Reading a minibinder's interface with a nuclease toxin domain

Our starting design is a 77-residue minibinder with three helices, which lays its first and third against the target, an HNH/Endo VII superfamily nuclease toxins domain-containing protein from Jiangella anatolica.

Target sequence: MCGTPAPNLTPEGAGRSGAFNQAKRDSGVPTSMSPSRVLPNVNKRDKVQPGRRYEWDLPSAGGGTRTVVIRDDSKGHFWGPGNSQNRGPHFNTQDGGHYDY

Starting binder: SFSWVKGMSYEELVKLIDKAFSILMKGYSKSGASEARSILEEVKEIASESDFSEKDLDDIRFDLMMLFLLIKKIENS

This is the structural model for those sequences.
Amino acid sequence: MCGTPAPNLTPEGAGRSGAFNQAKRDSGVPTSMSPSRVLPNVNKRDKVQPGRRYEWDLPSAGGGTRTVVIRDDSKGHFWGPGNSQNRGPHFNTQDGGHYDY
Amino acid sequence: SFSWVKGMSYEELVKLIDKAFSILMKGYSKSGASEARSILEEVKEIASESDFSEKDLDDIRFDLMMLFLLIKKIENS
């Protein structure tokens, strides 16, 4: 898929809550489980962006705990007119999933 | 008097939600949660009386739900 944006994983007609719940299911988070933490959405330069970062502490298969992260990029990305990577509001999972809403 | 609230734009409501969130981030205190709750209840009331698009209402309702859940956790801690 060279040069195309990441596919949208949100179920048809699901809205923002449905996109979030699908991101949780795909990340192994029970959909009824509230986040352990709600944090500001920061980019790789630690600058606050619109949106939130949601974290859950879950048991790891080999023992111990693991942290699952879902980011809410509530204003999406704009890289300039005509850029194929421009994207509206969405959630991201740690494995690179995109859930448009 | 709440007459000033009838003219609020979607962007102004988002700023109020972000204000409530910033209050919560200052230490997850119960007093901060009470202050944030007061702001978010006002946002909820304004949104219910507004003619925003369904998309904008859905976005506001999602943020309200998530932040009310956080507030409840803080209040019960």
């Amino acid at each position: 898929m060279c040069g195309t944006p990441a596919p949208n994983l949100t179920p048809e007609g699901a809205g923002r809550s449905g996109a979030f719940n699908q991101a949780k299911r795909d990340s192994g988070v029970p959909t009824s489980m509230s986040p352990s933490r709600v944090l500001p959405n920061v980019n790789k330069r630690d600058k606050v962006q619109p949106g939130r970062r949601y974290e859950w502490d879950l048991p790891s298969a080999g023992g111990g705990t693991r942290t699952v992260v879902i980011r809410d990029d509530s204003k999406g990305h704009f890289w300039g007119p005509g850029n194929s990577q421009n994207r509206g509001p969405h959630f991201n999972t740690q494995d690179g999933g995109h859930y448009d809403y | 008097s709440f007459s000033w609230v009838k003219g609020m734009s979607y962007e102004e409501l988002v700023k109020l939600i972000d204000k409530a969130f910033s209050i919560l981030m200052k230490g997850y205190s119960k007093s901060g949660a009470s202050e944030a709750r007061s702001i978010l209840e006002e946002v909820k009331e304004i949104a219910s009386e507004s003619d925003f698009s369904e998309k904008d209402l859905d976005d506001i309702r999602f943020d309200l739900m998530m932040l009310f859940l956080l507030i409840k956790k803080i209040e019960n801690s």

On binder helix 3, F62 and M66 rest against target F20 and its surroundings, L70 meets target V38, and D63 forms salt bridges with target R16 and R52. From helix 1, D18 and F21 also reach R52. However plausible they look, all structures and binding effects here are computed, not measured.

Each round mutates the best design so far, called the reference. Mutated residues are the binder's, and the partners they touch are the target's.

K26 has no steady partner, while K73 hydrogen-bonds to the backbone of P35. With K26A and K73L, does the design bind better or worse than the reference? Neither; predicted binding is about equal, so the reference stays. L73 only grazes P35 and S36, and binder D18 loses its salt bridge, suggesting that neither polar link is essential.

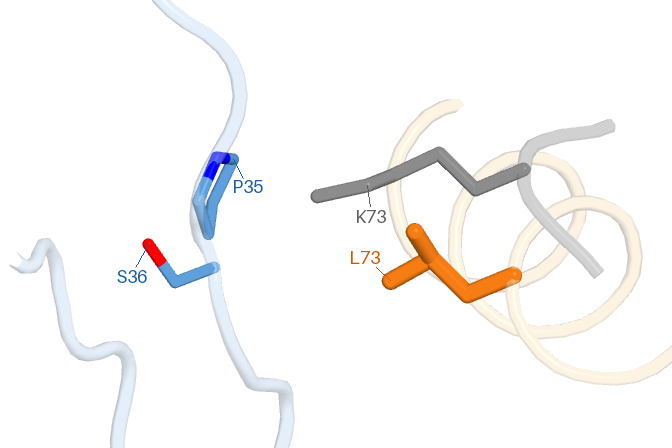
K73L beside target P35 and S36, with the old side chain gray, the new one orange and target residues blue. These views use one predicted model apiece and draw its polar contacts as dashes; the description keeps to bonds found in a majority of the models.

M66 nestles against F20, P35 and Y54. What does M66F do to binding? It is predicted to impair it. The ring keeps those partners, but binder Y28 loses its hydrogen bond to target V38's backbone. Perhaps a rigid ring fits less easily than flexible methionine.

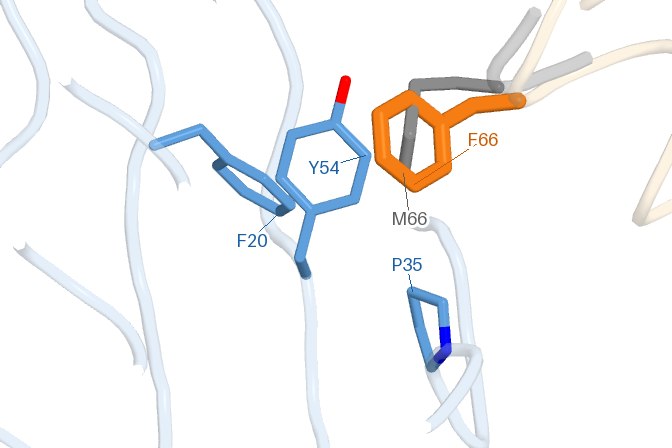
M66F with target F20, P35 and Y54.

D18 pairs with R52, and K73 bonds to P35. Are D18H and K73I an upgrade? No, a large predicted downgrade. No reliable bound arrangement emerges, so contacts cannot tell us which mutation is responsible.

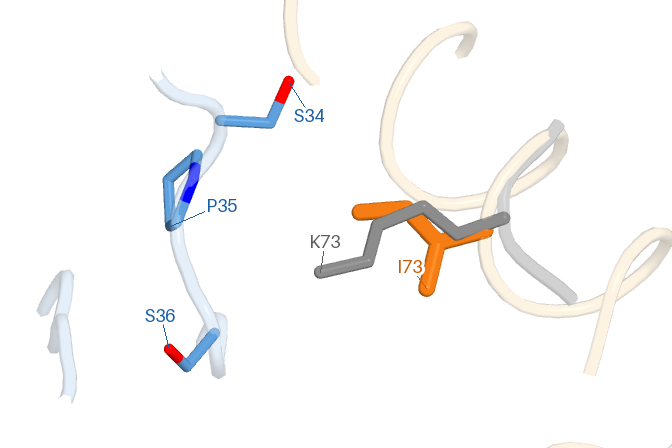
K73I, overlaid on the earlier pose, near target S34, P35 and S36.

I17 brushes R52, and L70 leans on V38. Is binding better or worse with I17Y and L70I? Worse, by prediction. Y17 still only brushes R52, and I70 adds P35, but binder D58 and F62 lose contacts with target R16 and S17, respectively. Gains at one end of helix 3 may cost grip at the other.

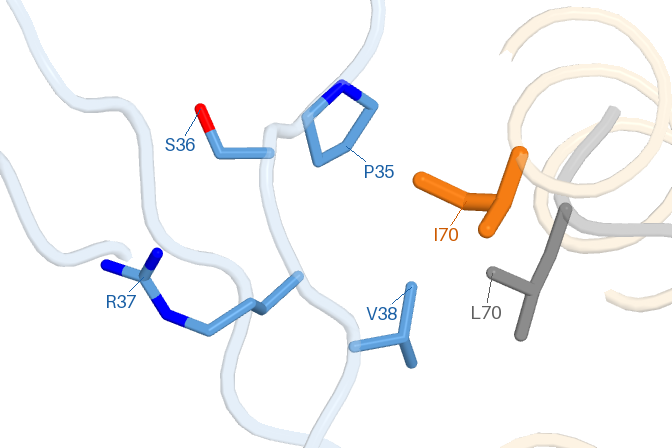
L70I with target P35, S36, R37 and V38.

M25 skims V38, L39 and P40, while L69 skims S34. How do M25F and L69I affect binding? They enhance predicted binding, and both enter the reference. F25 settles against L39 and P40, while I69 remains peripheral. The ring plausibly covers this nonpolar patch better, though neither mutation is tested alone.

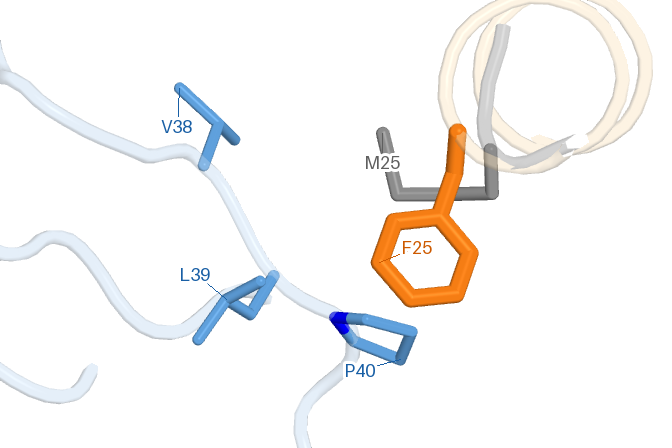
M25F with target V38, L39 and P40.

Neither V14 in helix 1 nor S38 in helix 2 steadily touches the target. Are V14A and S38R an upgrade? Yes, a predicted upgrade, and both carry forward. They still lack partners, but binder F25 gains R52 and I69 settles onto S34 and P35, while binder F21 leaves V38, L39 and P40. The effect looks indirect.

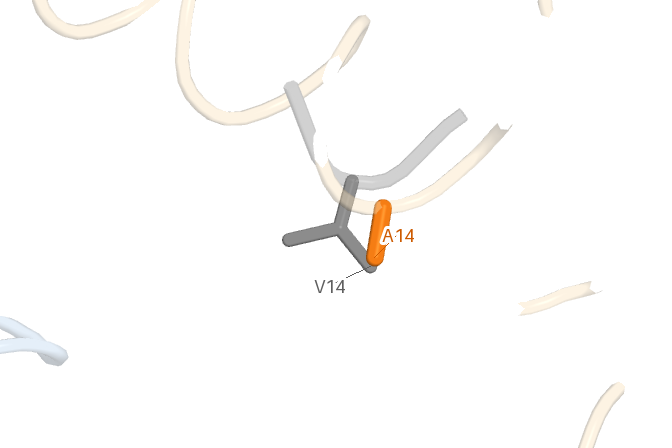
V14A, with no target residue close enough to draw.

F21 now lies against R52, and F25 against L39, P40 and R52. Do F21E and F25I leave the binder holding the target better or worse than the reference does? Worse, according to the prediction. Both positions disengage, and the binder shifts, bringing its E35 to target V38 and its I39 and E42 to R52. The rings may help set the orientation.

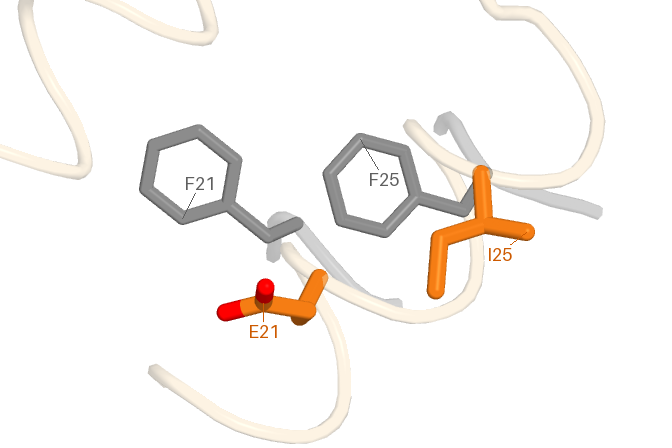
F21E and F25I, with the old binder overlaid on the new pose and no target residue near enough to draw.

M66 touches F20 and Y54, and L70 touches V38. What do M66R and L70N do? They severely impair predicted binding. R66 keeps both partners, but N70 hardly reaches V38. Burying a charge and shrinking a nonpolar contact could each be costly.

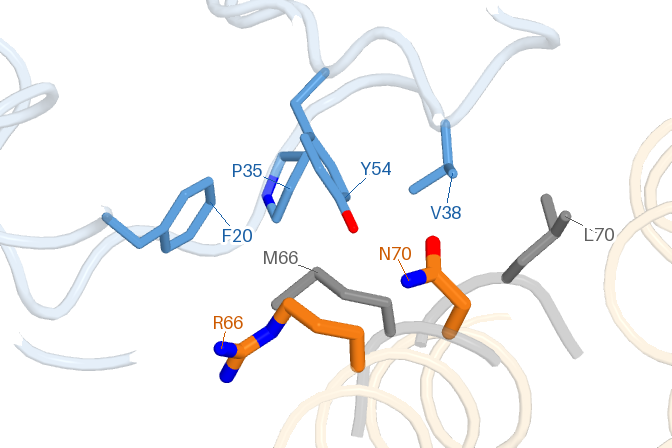
M66R and L70N with target F20, P35, V38 and Y54.

D63 bridges R16 and R52 despite the nearby negative charge of target D72, and L70 covers V38. Are D63Y and L70Q an upgrade? No, a steep computed downgrade, with no dependable pose. Removing the acid between two arginines is a plausible cause, but L70Q may contribute.

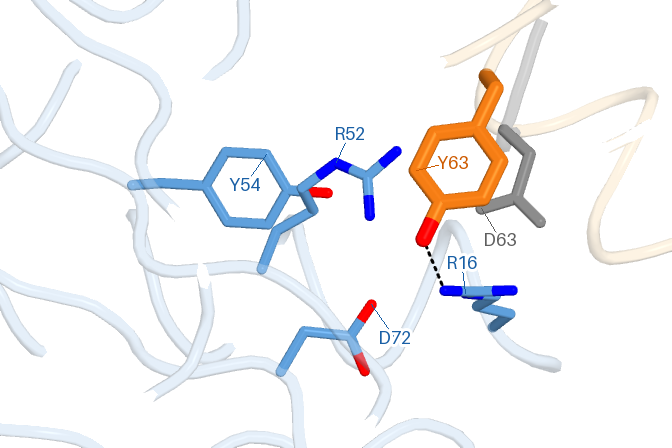
D63Y with target R16, R52, Y54 and D72.

E11 forms a salt bridge with K75, and F62 sits among R16, F20, Y54 and F91. Is binding better or worse with E11N and F62W? It is expected to be worse. N11 hydrogen-bonds to K75 and W62 adds S17, but binder F25 loses R52 and I69 loses S34 and P35. Extra bulk or the lost charge pair could be responsible.

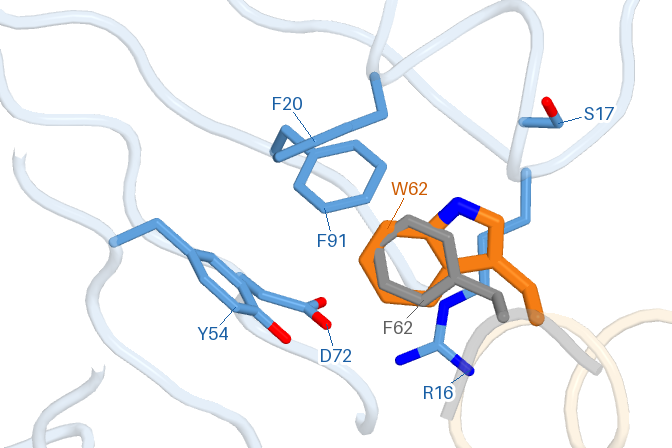
F62W with target R16, S17, F20, Y54 and F91.

F68, on helix 3, has no lasting target contact. What does F68L do to binding? It enhances modelled binding and joins the reference. L68 has no partner either, so contacts do not explain the gain.

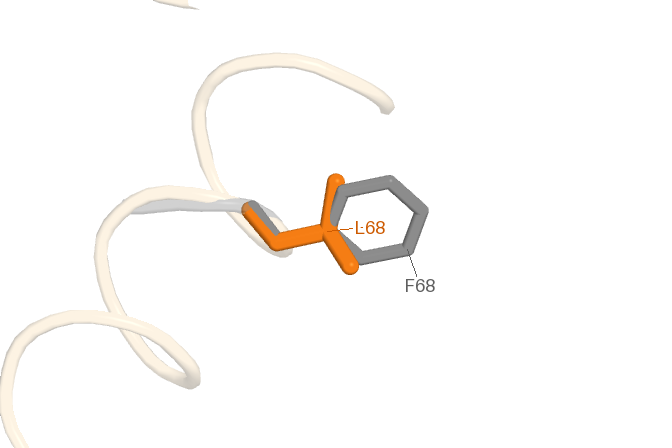
F68L, with no target residue within drawing range.

L40, on helix 2, also lacks a steady partner. Is L40Y an upgrade? No, more of a predicted sidegrade, and it is not kept. Y40 stays out of the interface too, which may explain the tolerance.

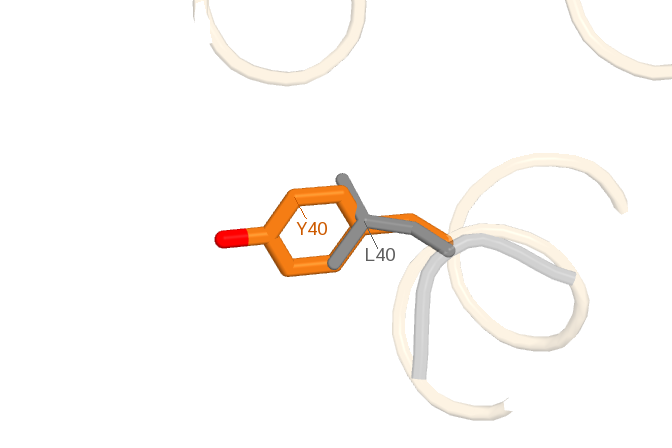
L40Y, with no target residue near enough to show.

F62 sits among R16, F20, Y54 and F91, and I69 against S34 and P35. With F62K and I69K, does the design bind better or worse than the reference? Far worse in the prediction, which cannot place the binder reliably. Charged lysines probably suit one or both packing sites poorly.

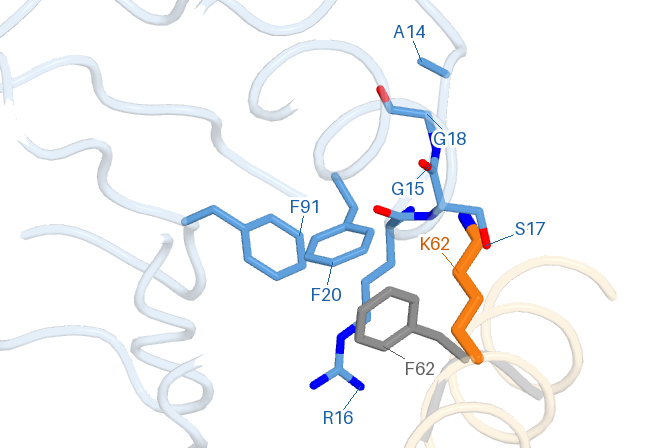
F62K, overlaid on the earlier pose, near target R16, S17, F20 and F91.

F21 rests against R52. What does F21L alone do? It sharply impairs predicted binding. L21 meets V38 instead, and the binder shifts, trading backbone hydrogen bonds at target R16 for salt bridges. A flat ring against arginine may hold an orientation that leucine cannot.

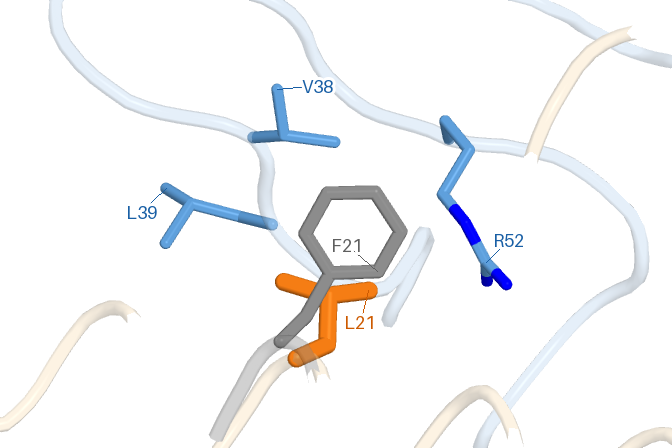
F21L near target V38, L39 and R52, with the old binder overlaid on the new pose.

M66 lies against F20 and Y54. Is M66L an upgrade? No, a large predicted downgrade. L66 swaps F20 for P35, the pose moves, and binder F25 leaves L39, P40 and R52. Since phenylalanine also fares worse, this site seems to prefer a slender, flexible, nonpolar chain.

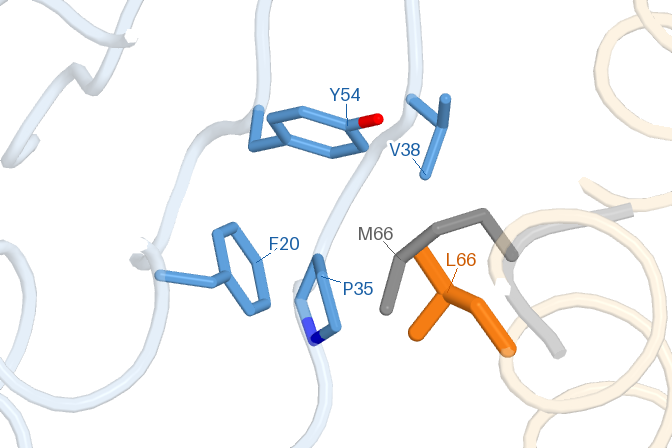
M66L with target F20, P35, V38 and Y54.

K55 grazes Y101, while K73 bonds to P35 and leans on S36. Is binding better or worse with K55I and K73V? Far worse, as computed. I55 loses contact, V73 scarcely reaches S36, and binder D59 loses its backbone hydrogen bond to R16. Leucine is tolerated at 73, so the trouble may be branching next to the backbone, which helices disfavor and both mutations introduce.

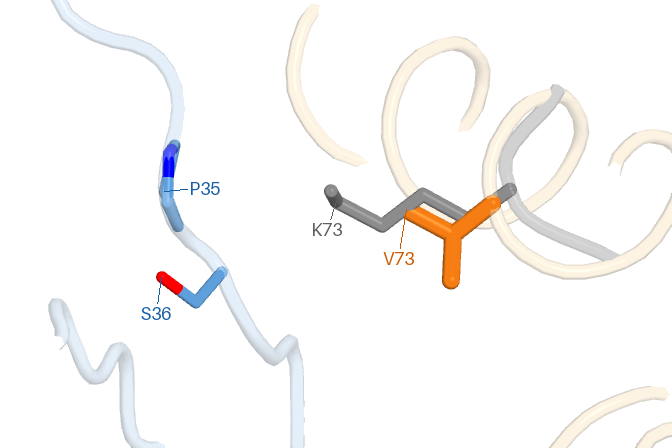
K73V with target P35 and S36.

F62 contacts R16, F20, Y54 and F91. How does F62L affect binding? It leaves predicted binding about unchanged, and the reference stands. L62 keeps all but Y54, suggesting that nonpolar packing matters more here than aromaticity.

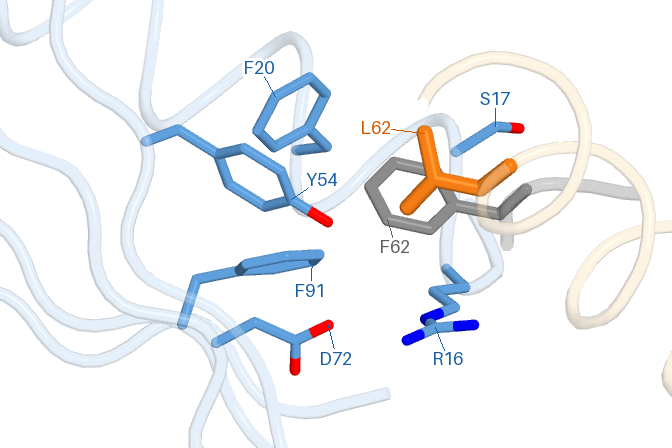
F62L with target R16, F20, Y54 and F91.

D59 rests on R16 and bonds to it through its own backbone, beside F62's site. Are D59I and F62N an upgrade? No, a major predicted downgrade. I59 preserves both contacts, whereas N62 exchanges all its packing for a hydrogen bond to R16. That loss is the likelier cause, though the removed acid may matter.

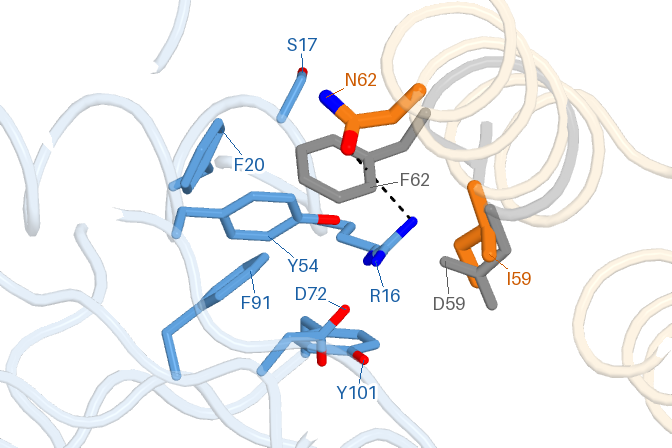
D59I and F62N with target R16, F20, Y54, F91 and Y101.

D18 pairs with R52, and F25 spans V38, L39, P40 and R52. Do D18N and F25N leave the binder gripping the target better or worse? Neither; predicted binding looks about equal, and the reference stays. In a shifted pose, N18 hydrogen-bonds to R52, while N25 touches R37 and bonds to V38's backbone. New polar contacts may offset the lost packing.

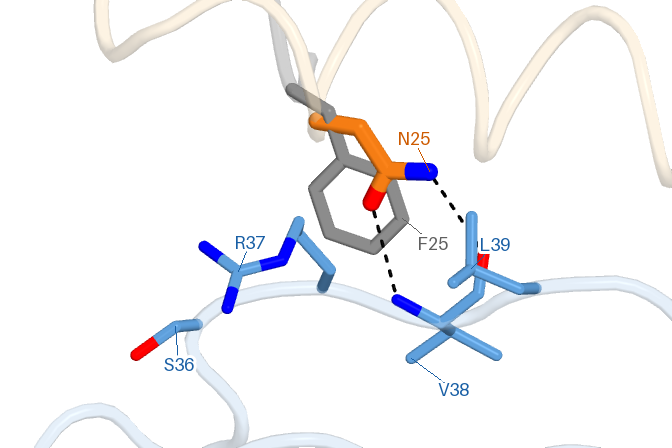
F25N near target S36, R37, V38 and L39, with the old binder overlaid on the new pose.

The best design carries V14A, M25F, S38R, F68L and L69I. Its interface is modelled with confidence, and it is predicted to bind far better than the start.

Final binder: SFSWVKGMSYEELAKLIDKAFSILFKGYSKSGASEARRILEEVKEIASESDFSEKDLDDIRFDLMMLLILIKKIENS

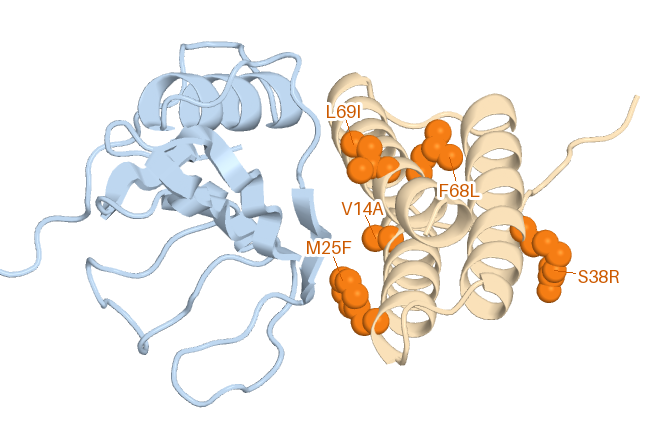
The final complex, with the target pale blue, the binder pale orange and side chains changed from the start as orange spheres.

So what does this target want? The predictions favor a nonpolar face on binder helix 3: phenylalanine or leucine at 62 against target F20 and F91, methionine at 66 against F20 and Y54, and probably leucine at 70 against V38. They also appear to favor an acid at binder 63 between target R16 and R52, although 63 and 70 change only in paired mutations.

On helix 1, they favor phenylalanine at 21 against target R52. Phenylalanine at 25 suits the target's L39 and P40, though a polar alternative holds level in another pose. Positions outside the interface can help as well.

The predictions argue against leucine at binder 21 or 66 and phenylalanine at 66. Less certainly, they discourage polar or charged side chains at 62, 66 and 70, tryptophan at 62, and isoleucine or valine at 73.